Q: The target is dihydrodipicolinate reductase from Rhodobacterales, and the binder is a nanobody.

Target sequence: MCPKTNRFPPTVNAMSVPMALVLVMSLATPCWAQGTQNIRTRDEFLALVEGARLSTLGMVMRIRGDGSITGRAFGTPLRGTWDWSDTYFCSALRFGGRNHARNCQTVMVISHTLRMTEDEGRGLFTDFWLRR

Starting design: QVQLVESGGGLVQPGGSLRLSCVDSRSISSTRYMNWYRQAPGKERELVAALYRDGGAMYADSVKGRFTISRDNAKNTVYLQMRDLKPEDTAVYYCNLSESLFATNAPWGQGTQVTVSS

Here is the predicted structure of the unmutated complex.
């Protein structure tokens, strides 16, 4: 039903719900974490992407377990390599006649998209739709 | 806070030319990517052209050789020069300035309509 997370430790719960409203709600577990998941291991990542087509504006790619990436960007062939380092997806891409240097990204599932955030989570993000 | 204003669209006959402009309230000289997208009726938005900070450019195959992206840093303006326009170029055109080529979280303007019809 809801994702298993640390549910509202009393010391970190910042929600200001009146006690009477809590009793009326029958203390149902909040589901705000549903459909959101940080991907922290290579095996978790491959379970999501292997065999899938990842697409976003102007780019489509397939990520394979052998460390290769293939696809298209702006209608031109895209090739790349990737590895998993620490908790990051690290990739280097080539398309449009240019090399795009290795960048390590955090990976998060948000609803039906895979969010990759550059610079180890400090940069901008790209949401990919997954199709099998 | 960030405001992107696209302009220069219009109705043009096949084979014609238009120059689109994109003005941003932020300085464009430090922006990694300056992009143009388009969305035709009933289709998903697609990336048309990108200009890197180092001056290199990349184009979708469907527009390569016909469109040219450029910038004027003094005017904080990015241009898309479109030549030899075809009916399939009909779309709303959007610009986007980003530190990531495919960033989802950048704000979008209202766009500028380009219609190519005889």
């Amino acid at each position: 039903m809801c994702p298993k997370t640390n549910r509202f430790p009393p010391t970190v719960n910042a929600m200001s719900v009146p006690m009477a409203l809590v009793l009326v709600m029958s203390l149902a577990t909040p589901c705000w974490a549903q459909g959101t998941q940080n991907i922290r291991t290579r095996d978790e990542f491959l379970a999501l992407v292997e065999g899938a087509r990842l697409s976003t504006l102007g780019m489509v790619m397939r990520i394979r377990g052998d460390g290769s990436i293939t696809g298209r960007a702006f209608g031109t062939p895209l090739r790349g390599t990737w590895d998993w380092s620490d908790t990051y997806f690290c990739s280097a891409l080539r398309f449009g006649g240019r090399n795009h240097a290795r960048n390590c990204q955090t990976v998060m599932v948000i609803s039906h998209t895979l969010r990759m955030t550059e610079d180890e989570g400090r940069g901008l993000f790209t949401d990919f739709w997954l199709r099998r | 806070q960030v405001q992107l204003v696209e302009s220069g669209g219009g109705l043009v006959q096949p084979g014609g030319s238009l120059r689109l402009s994109c003005v941003d309230s932020r300085s464009i000289s430090s922006t990694r990517y300056m992009n143009w997208y388009r969305q035709a009726p009933g289709k998903e938005r697609e990336l048309v052209a990108a200009l890197y900070r180092d001056g290199g450019a990349m184009y979708a195959d469907s527009v390569k050789g016909r469109f040219t992206i450029s910038r004027d840093n003094a005017k904080n303006t990015v241009y898309l020069q479109m030549r030899d326009l075809k009916p399939e170029d009909t779309a709303v055109y959007y610009c986007n300035l980003s530190e990531s080529l495919f960033a989802t979280n950048a704000p979008w303007g209202q766009g500028t309509q380009v219609t190519v019809s005889s």

How does this design sit on the target?

A: Every structure and binding effect here is predicted by computation, not measured in a laboratory. Numbering runs sequentially along each chain, without an antibody scheme.

In the binder's CDR3 loop, Leu101 and Phe102 lie against target Phe74 and Phe95, while their neighbours follow the target from Leu124 to Asp127. In CDR2, Tyr52 meets target Arg98 and His100, Asp54 forms a salt bridge with that arginine, and Met58 touches target Phe74, Phe95 and Gly96. From the framework, Tyr37 and Trp108 rest on target Leu57, and Leu47 on target Phe74.

Q: How does the binder mutation F102S compare with the starting design?

A: It probably underperforms it. Binder Phe102 nestles among target Thr56, Gly58, Met59, Phe74 and Phe95. The serine variant cannot be placed reliably, but a small polar side chain presumably leaves this largely nonpolar patch uncovered.

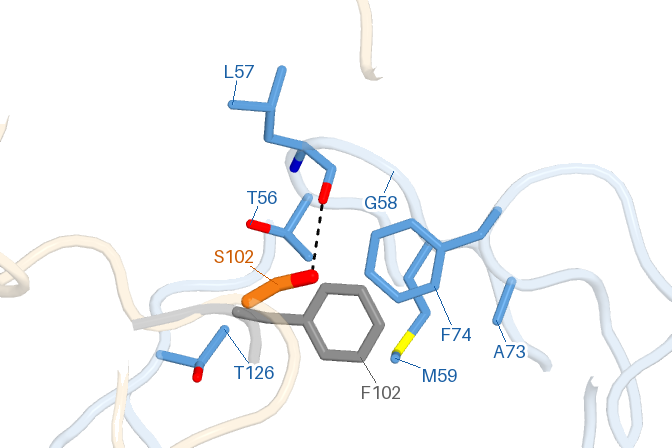
F102S near target Thr56, Met59 and Phe74, with the old side chain gray, the new one orange and target residues blue. The close-ups each come from a single predicted structure, whose polar contacts are dashed; the text goes by what most predictions agree on, which may be fewer bonds.

Q: Consider N105F. Does it raise, lower or preserve binding?

A: It is predicted to lower it, so the starting design stays. Asn105 in CDR3 touches target Phe125. Pairing two aromatic rings might seem attractive, but no dependable pose emerges, and the contacts do not explain the loss.

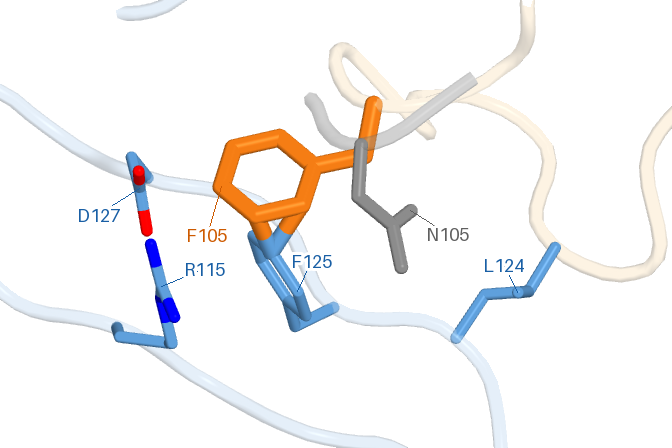
N105F beside target Leu124, Phe125 and Asp127.

Q: How should M58Y rank against the starting design?

A: Far above it in predicted binding, making it the best design so far. Where the CDR2 methionine touches target Phe74, Phe95 and Gly96, the tyrosine lies against target Thr76, Gly96 and Gly97. Glycines leave the backbone exposed, which may suit a flat ring.

The binder also shifts. Its Tyr37 leaves target Leu57 and joins binder Arg45 against target Phe74, while binder Leu101 loses touch with that residue. Binder Leu47 trades packing against the same phenylalanine for a backbone-to-backbone hydrogen bond with it. The gain may owe as much to this reseating as to the ring's own contacts.

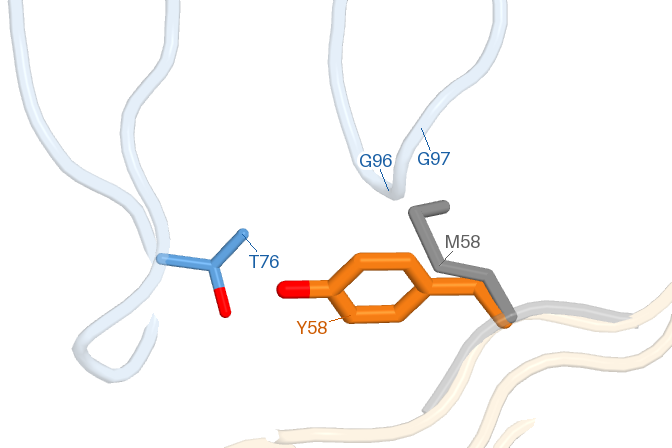
M58Y near target Thr76, Gly96 and Gly97, with the old binder overlaid on the new pose.

Q: Do L101M and N105T together represent an improvement?

A: No, a large predicted regression. In the shifted pose, binder Leu101 fits against target Leu93, Phe95 and His100, and binder Asn105 hydrogen-bonds to the backbone of target Phe125. The variant's placement is uncertain. Flexible methionine might fit less snugly, or threonine might miss the bond, but neither CDR3 mutation can be singled out.

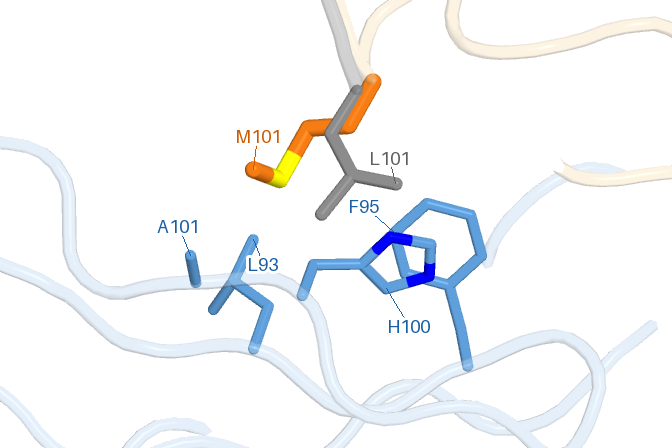
L101M among target Leu93, Phe95 and His100.

Q: Does N105D alone hurt binding?

A: Yes, it is predicted to hurt badly, leaving M58Y as the only mutation kept. Aspartate cannot donate a hydrogen bond as asparagine can, which might break the link to the backbone of target Phe125. Without a trustworthy pose that is tentative, and it need not hold in another sequence background.

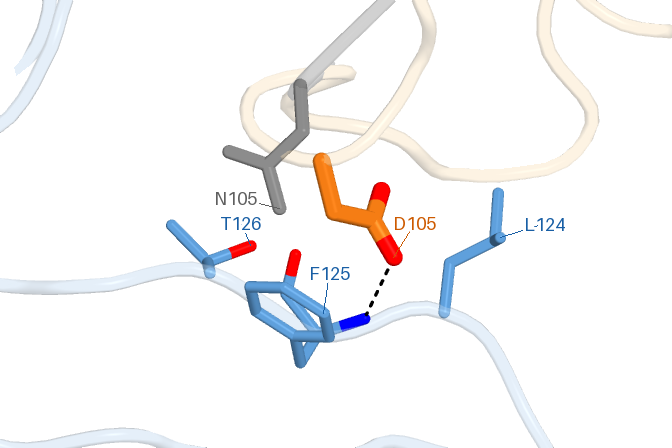
N105D beside target Leu124, Phe125 and Thr126.

Q: Is the variant with G56F and Y59M predicted to bind less well than the best design so far?

A: No, it is predicted to bind better, and both CDR2 mutations are carried forward. Binder Gly56 only grazes target Arg98, whereas phenylalanine rests against it, and aromatic rings generally pair well with arginine's flat, charged end. Binder position 59 has no persistent target contact before or after, and binder Tyr58 loses its contact with target Thr76. The new ring is the more obvious explanation, though the two mutations' contributions are not separated.

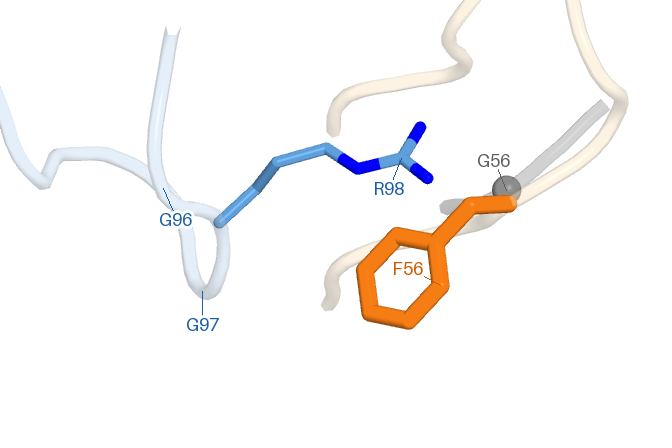
G56F near target Gly96, Gly97 and Arg98.

Q: How does T31I fare against the best design so far?

A: It probably matches it, and is not kept. Neither threonine nor isoleucine at this CDR1 position makes lasting contact with the target, so the added hydrophobic surface seems to have nothing to meet.

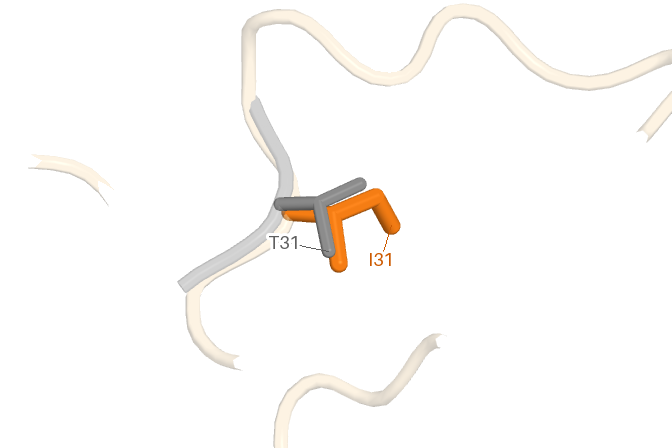
T31I, with no target residue close enough to draw.

Q: Consider Y58V. Does binding rise, fall or hold?

A: It falls in the prediction. The binder's tyrosine covers target Gly96 and Gly97, but the shorter valine touches target Phe74, and the pose shifts. Binder Tyr37 returns to target Leu57, binder Arg45 leaves target Phe74, and binder Leu47 loses its backbone hydrogen bond. Binder Leu47 and Ala50 now lean on target Phe74, apparently without making up the difference.

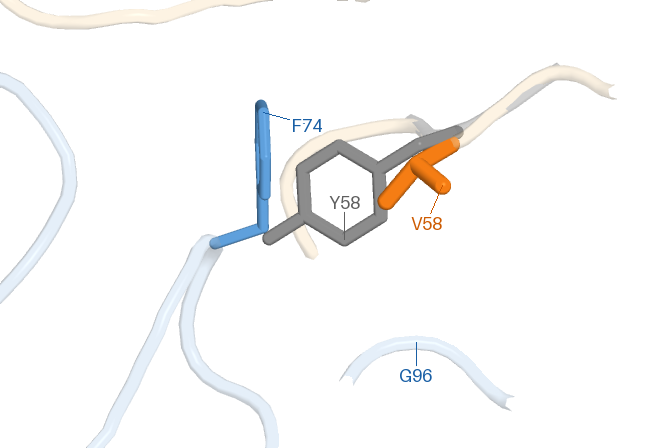
Y58V near target Phe74 and Gly96, with the old binder overlaid on the new pose.

Q: With G56F and Y59M present, how should N105D rank?

A: Above the best design so far in predicted binding, so it is kept. Binder Asn105 hydrogen-bonds to the backbone of target Phe125, while Asp105 instead sits against target Leu124. The hydrogen bond between binder Ser100 and target Glu118 also disappears. These contacts do not readily explain a gain. The same mutation is strongly unfavorable without the two CDR2 changes, so a verdict in one background may not transfer to another.

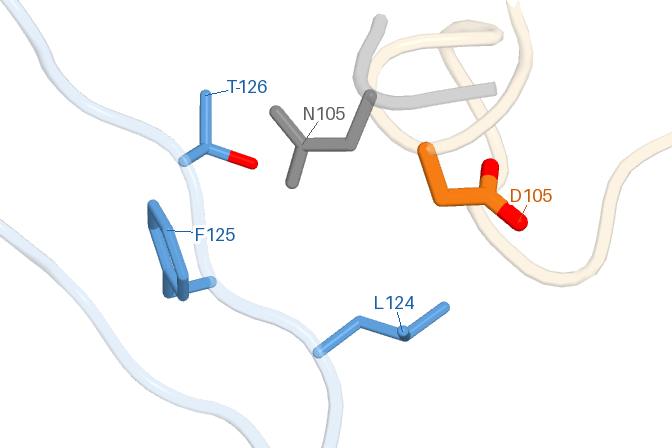
N105D with target Leu124, Phe125 and Thr126 nearby.

Q: Is E99F an improvement?

A: No, the computed result is a large regression. Glu99 in CDR3 only brushes target Leu124, and the variant has no convincing pose. So slight a contact cannot account for the drop, although a bulky ring might disturb the loop's shape.

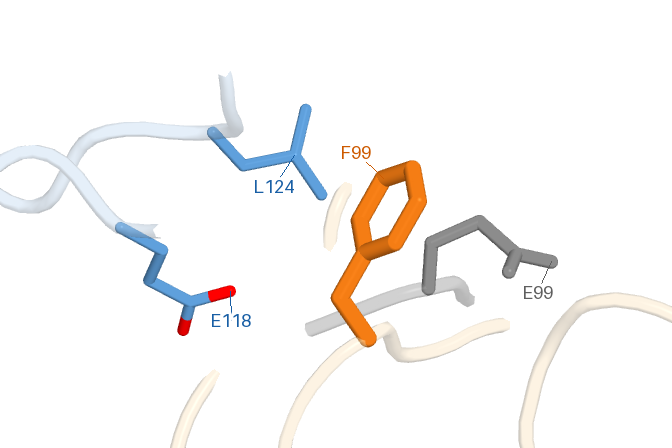
E99F overlaid on the earlier design's pose, near target Glu118 and Leu124.

Q: Does F102M hurt binding?

A: Yes, modelled binding suffers greatly. Binder Phe102 now occupies a hydrophobic pocket formed by target Met59, Ala73, Leu78, Leu93 and Phe95. Methionine is also nonpolar, yet the variant cannot be seated with confidence. Together with the serine result, this suggests that the ring's size and shape matter.

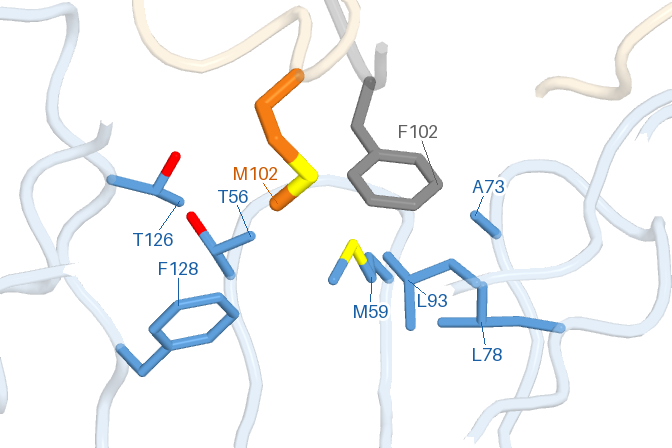
F102M overlaid on the earlier design's pose, among target Met59, Ala73, Leu78 and Leu93.

Q: Would one expect F56Y to bind less well?

A: No, comparable binding is expected, and phenylalanine stays. Tyrosine keeps the contact with target Arg98, and also touches target Gly97 and hydrogen-bonds to its backbone. That bond may merely repay the cost of taking the hydroxyl away from water.

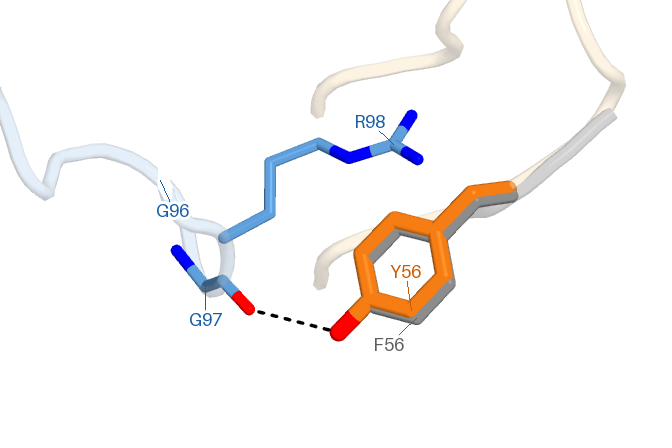
F56Y beside target Gly96, Gly97 and Arg98.

Q: How does Y52T compare with the best design so far?

A: It probably underperforms it by a wide margin. Tyr52 in CDR2 hydrogen-bonds to the backbone of target Phe95 and Gly96 while lying against target Arg98 and His100. The variant's pose is unresolved, but threonine, despite its hydroxyl, is likely too short to do both jobs.

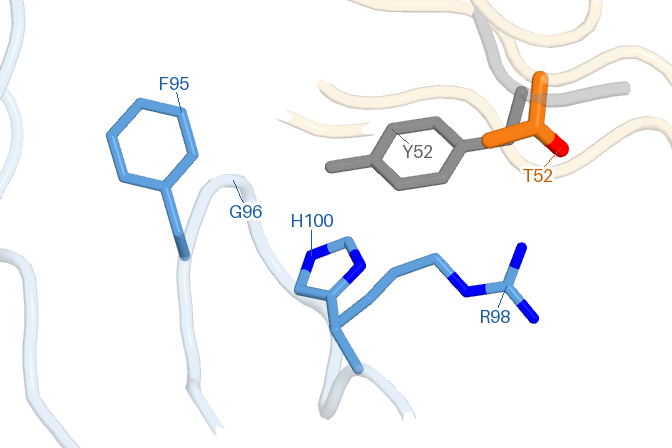
Y52T overlaid on the earlier design's pose, near target Phe95, Gly96, Arg98 and His100.

Q: Consider D54F with T104E. Do they raise, lower or preserve binding?

A: They lower predicted binding sharply. Asp54 in CDR2 forms the salt bridge with target Arg98, and Thr104 in CDR3 touches and hydrogen-bonds to target Thr126. Phenylalanine cannot supply the charge, and glutamate may be too long for threonine's place. No reliable pose results, and either mutation or both could be responsible.

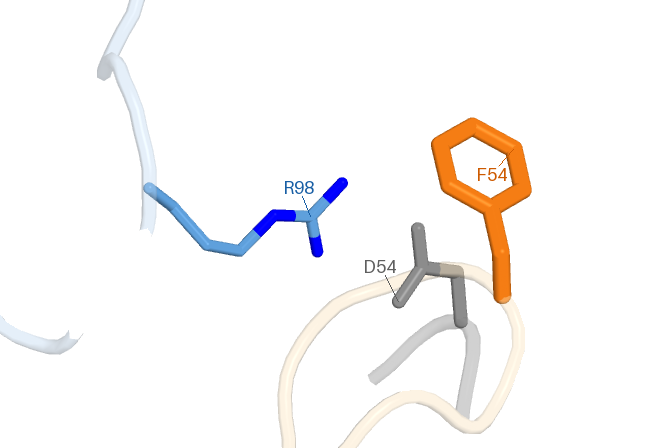
D54F overlaid on the earlier design's pose, beside target Arg98.

Q: Where should the variant with F56N and S100N rank?

A: Far below the best design so far, by prediction. It removes the binder's ring from target Arg98 and enlarges Ser100 in CDR3, which scarcely reaches target Leu124. Losing the ring is a plausible cost, but the pose is uncertain and the effects cannot be disentangled.

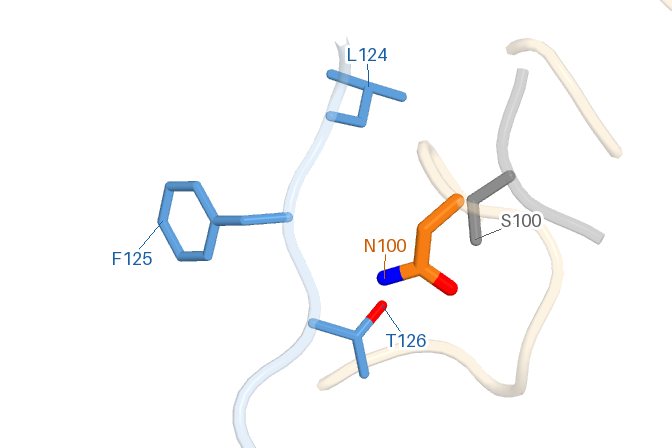
S100N near target Leu124, Phe125 and Thr126.

Q: Does Y58D improve binding?

A: No, a steep decline is predicted. A short, charged side chain replaces the ring covering target Gly96 and Gly97. No clear pose emerges, but aspartate presumably covers that backbone poorly and is costly to shield from water.

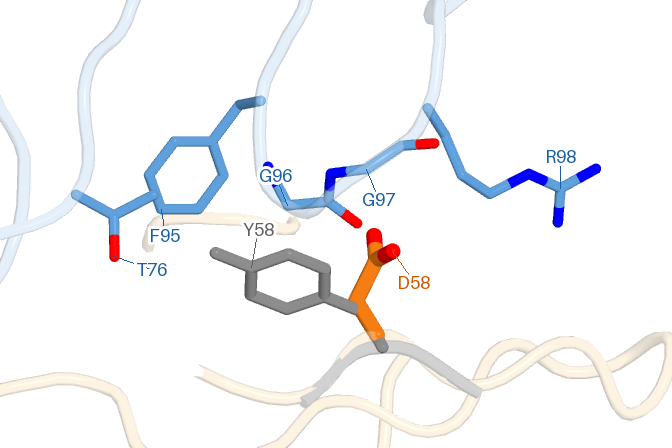
Y58D overlaid on the earlier design's pose, near target Gly96, Gly97 and Arg98.

Q: Does Y58L hurt binding?

A: Yes, it is expected to hurt severely. Leucine contacts target Phe74 and Phe95 instead of the glycines, and the binder shifts. Its Tyr37 leaves target Phe74, and its Leu47 loses target Phe95 and swaps the backbone bond to target Phe74 for simple packing. Binder Tyr52 gains a hydrogen bond to target His100, and binder Phe102 reaches target Phe74, seemingly to little benefit. Like methionine and valine here, leucine appears to favor a poorer seating.

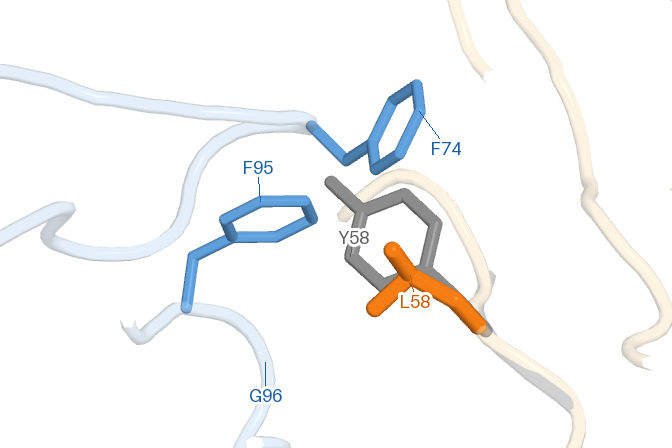
Y58L near target Phe74, Phe95 and Gly96, with the old binder overlaid on the new pose.

Q: Which design is best overall?

A: The one carrying G56F, M58Y, Y59M and N105D. Its predicted binding is far better than the starting design's, and its interface is modelled with confidence.

Final design: QVQLVESGGGLVQPGGSLRLSCVDSRSISSTRYMNWYRQAPGKERELVAALYRDGFAYMADSVKGRFTISRDNAKNTVYLQMRDLKPEDTAVYYCNLSESLFATDAPWGQGTQVTVSS

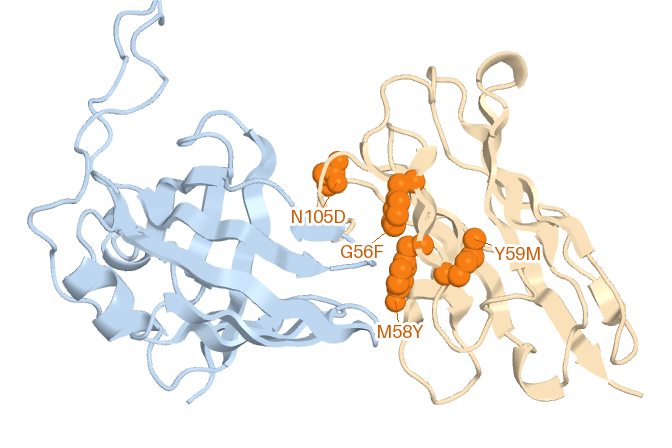
The whole final complex, with the target pale blue, the binder pale orange and side chains that differ from the start as orange spheres.

Q: What does this target want from a binder?

A: The predictions favor phenylalanine at binder position 102 for the hydrophobic pocket, with binder Leu101 alongside. In CDR2 they favor tyrosine at 58 over target Gly96 and Gly97, tyrosine at 52 reaching the target backbone, and either phenylalanine or tyrosine at 56 against target Arg98. The preferred pose also keeps binder Asp54 paired with that arginine, binder Thr104 bonded to target Thr126, and framework Tyr37, Arg45, Leu47 and Trp108 around target Phe74.

They disfavor replacing the rings at 52, 58 and 102 with aliphatic or small polar side chains, and introducing phenylalanine at 99 or 105. Aspartate at binder position 105 is favored only with G56F and Y59M already in place.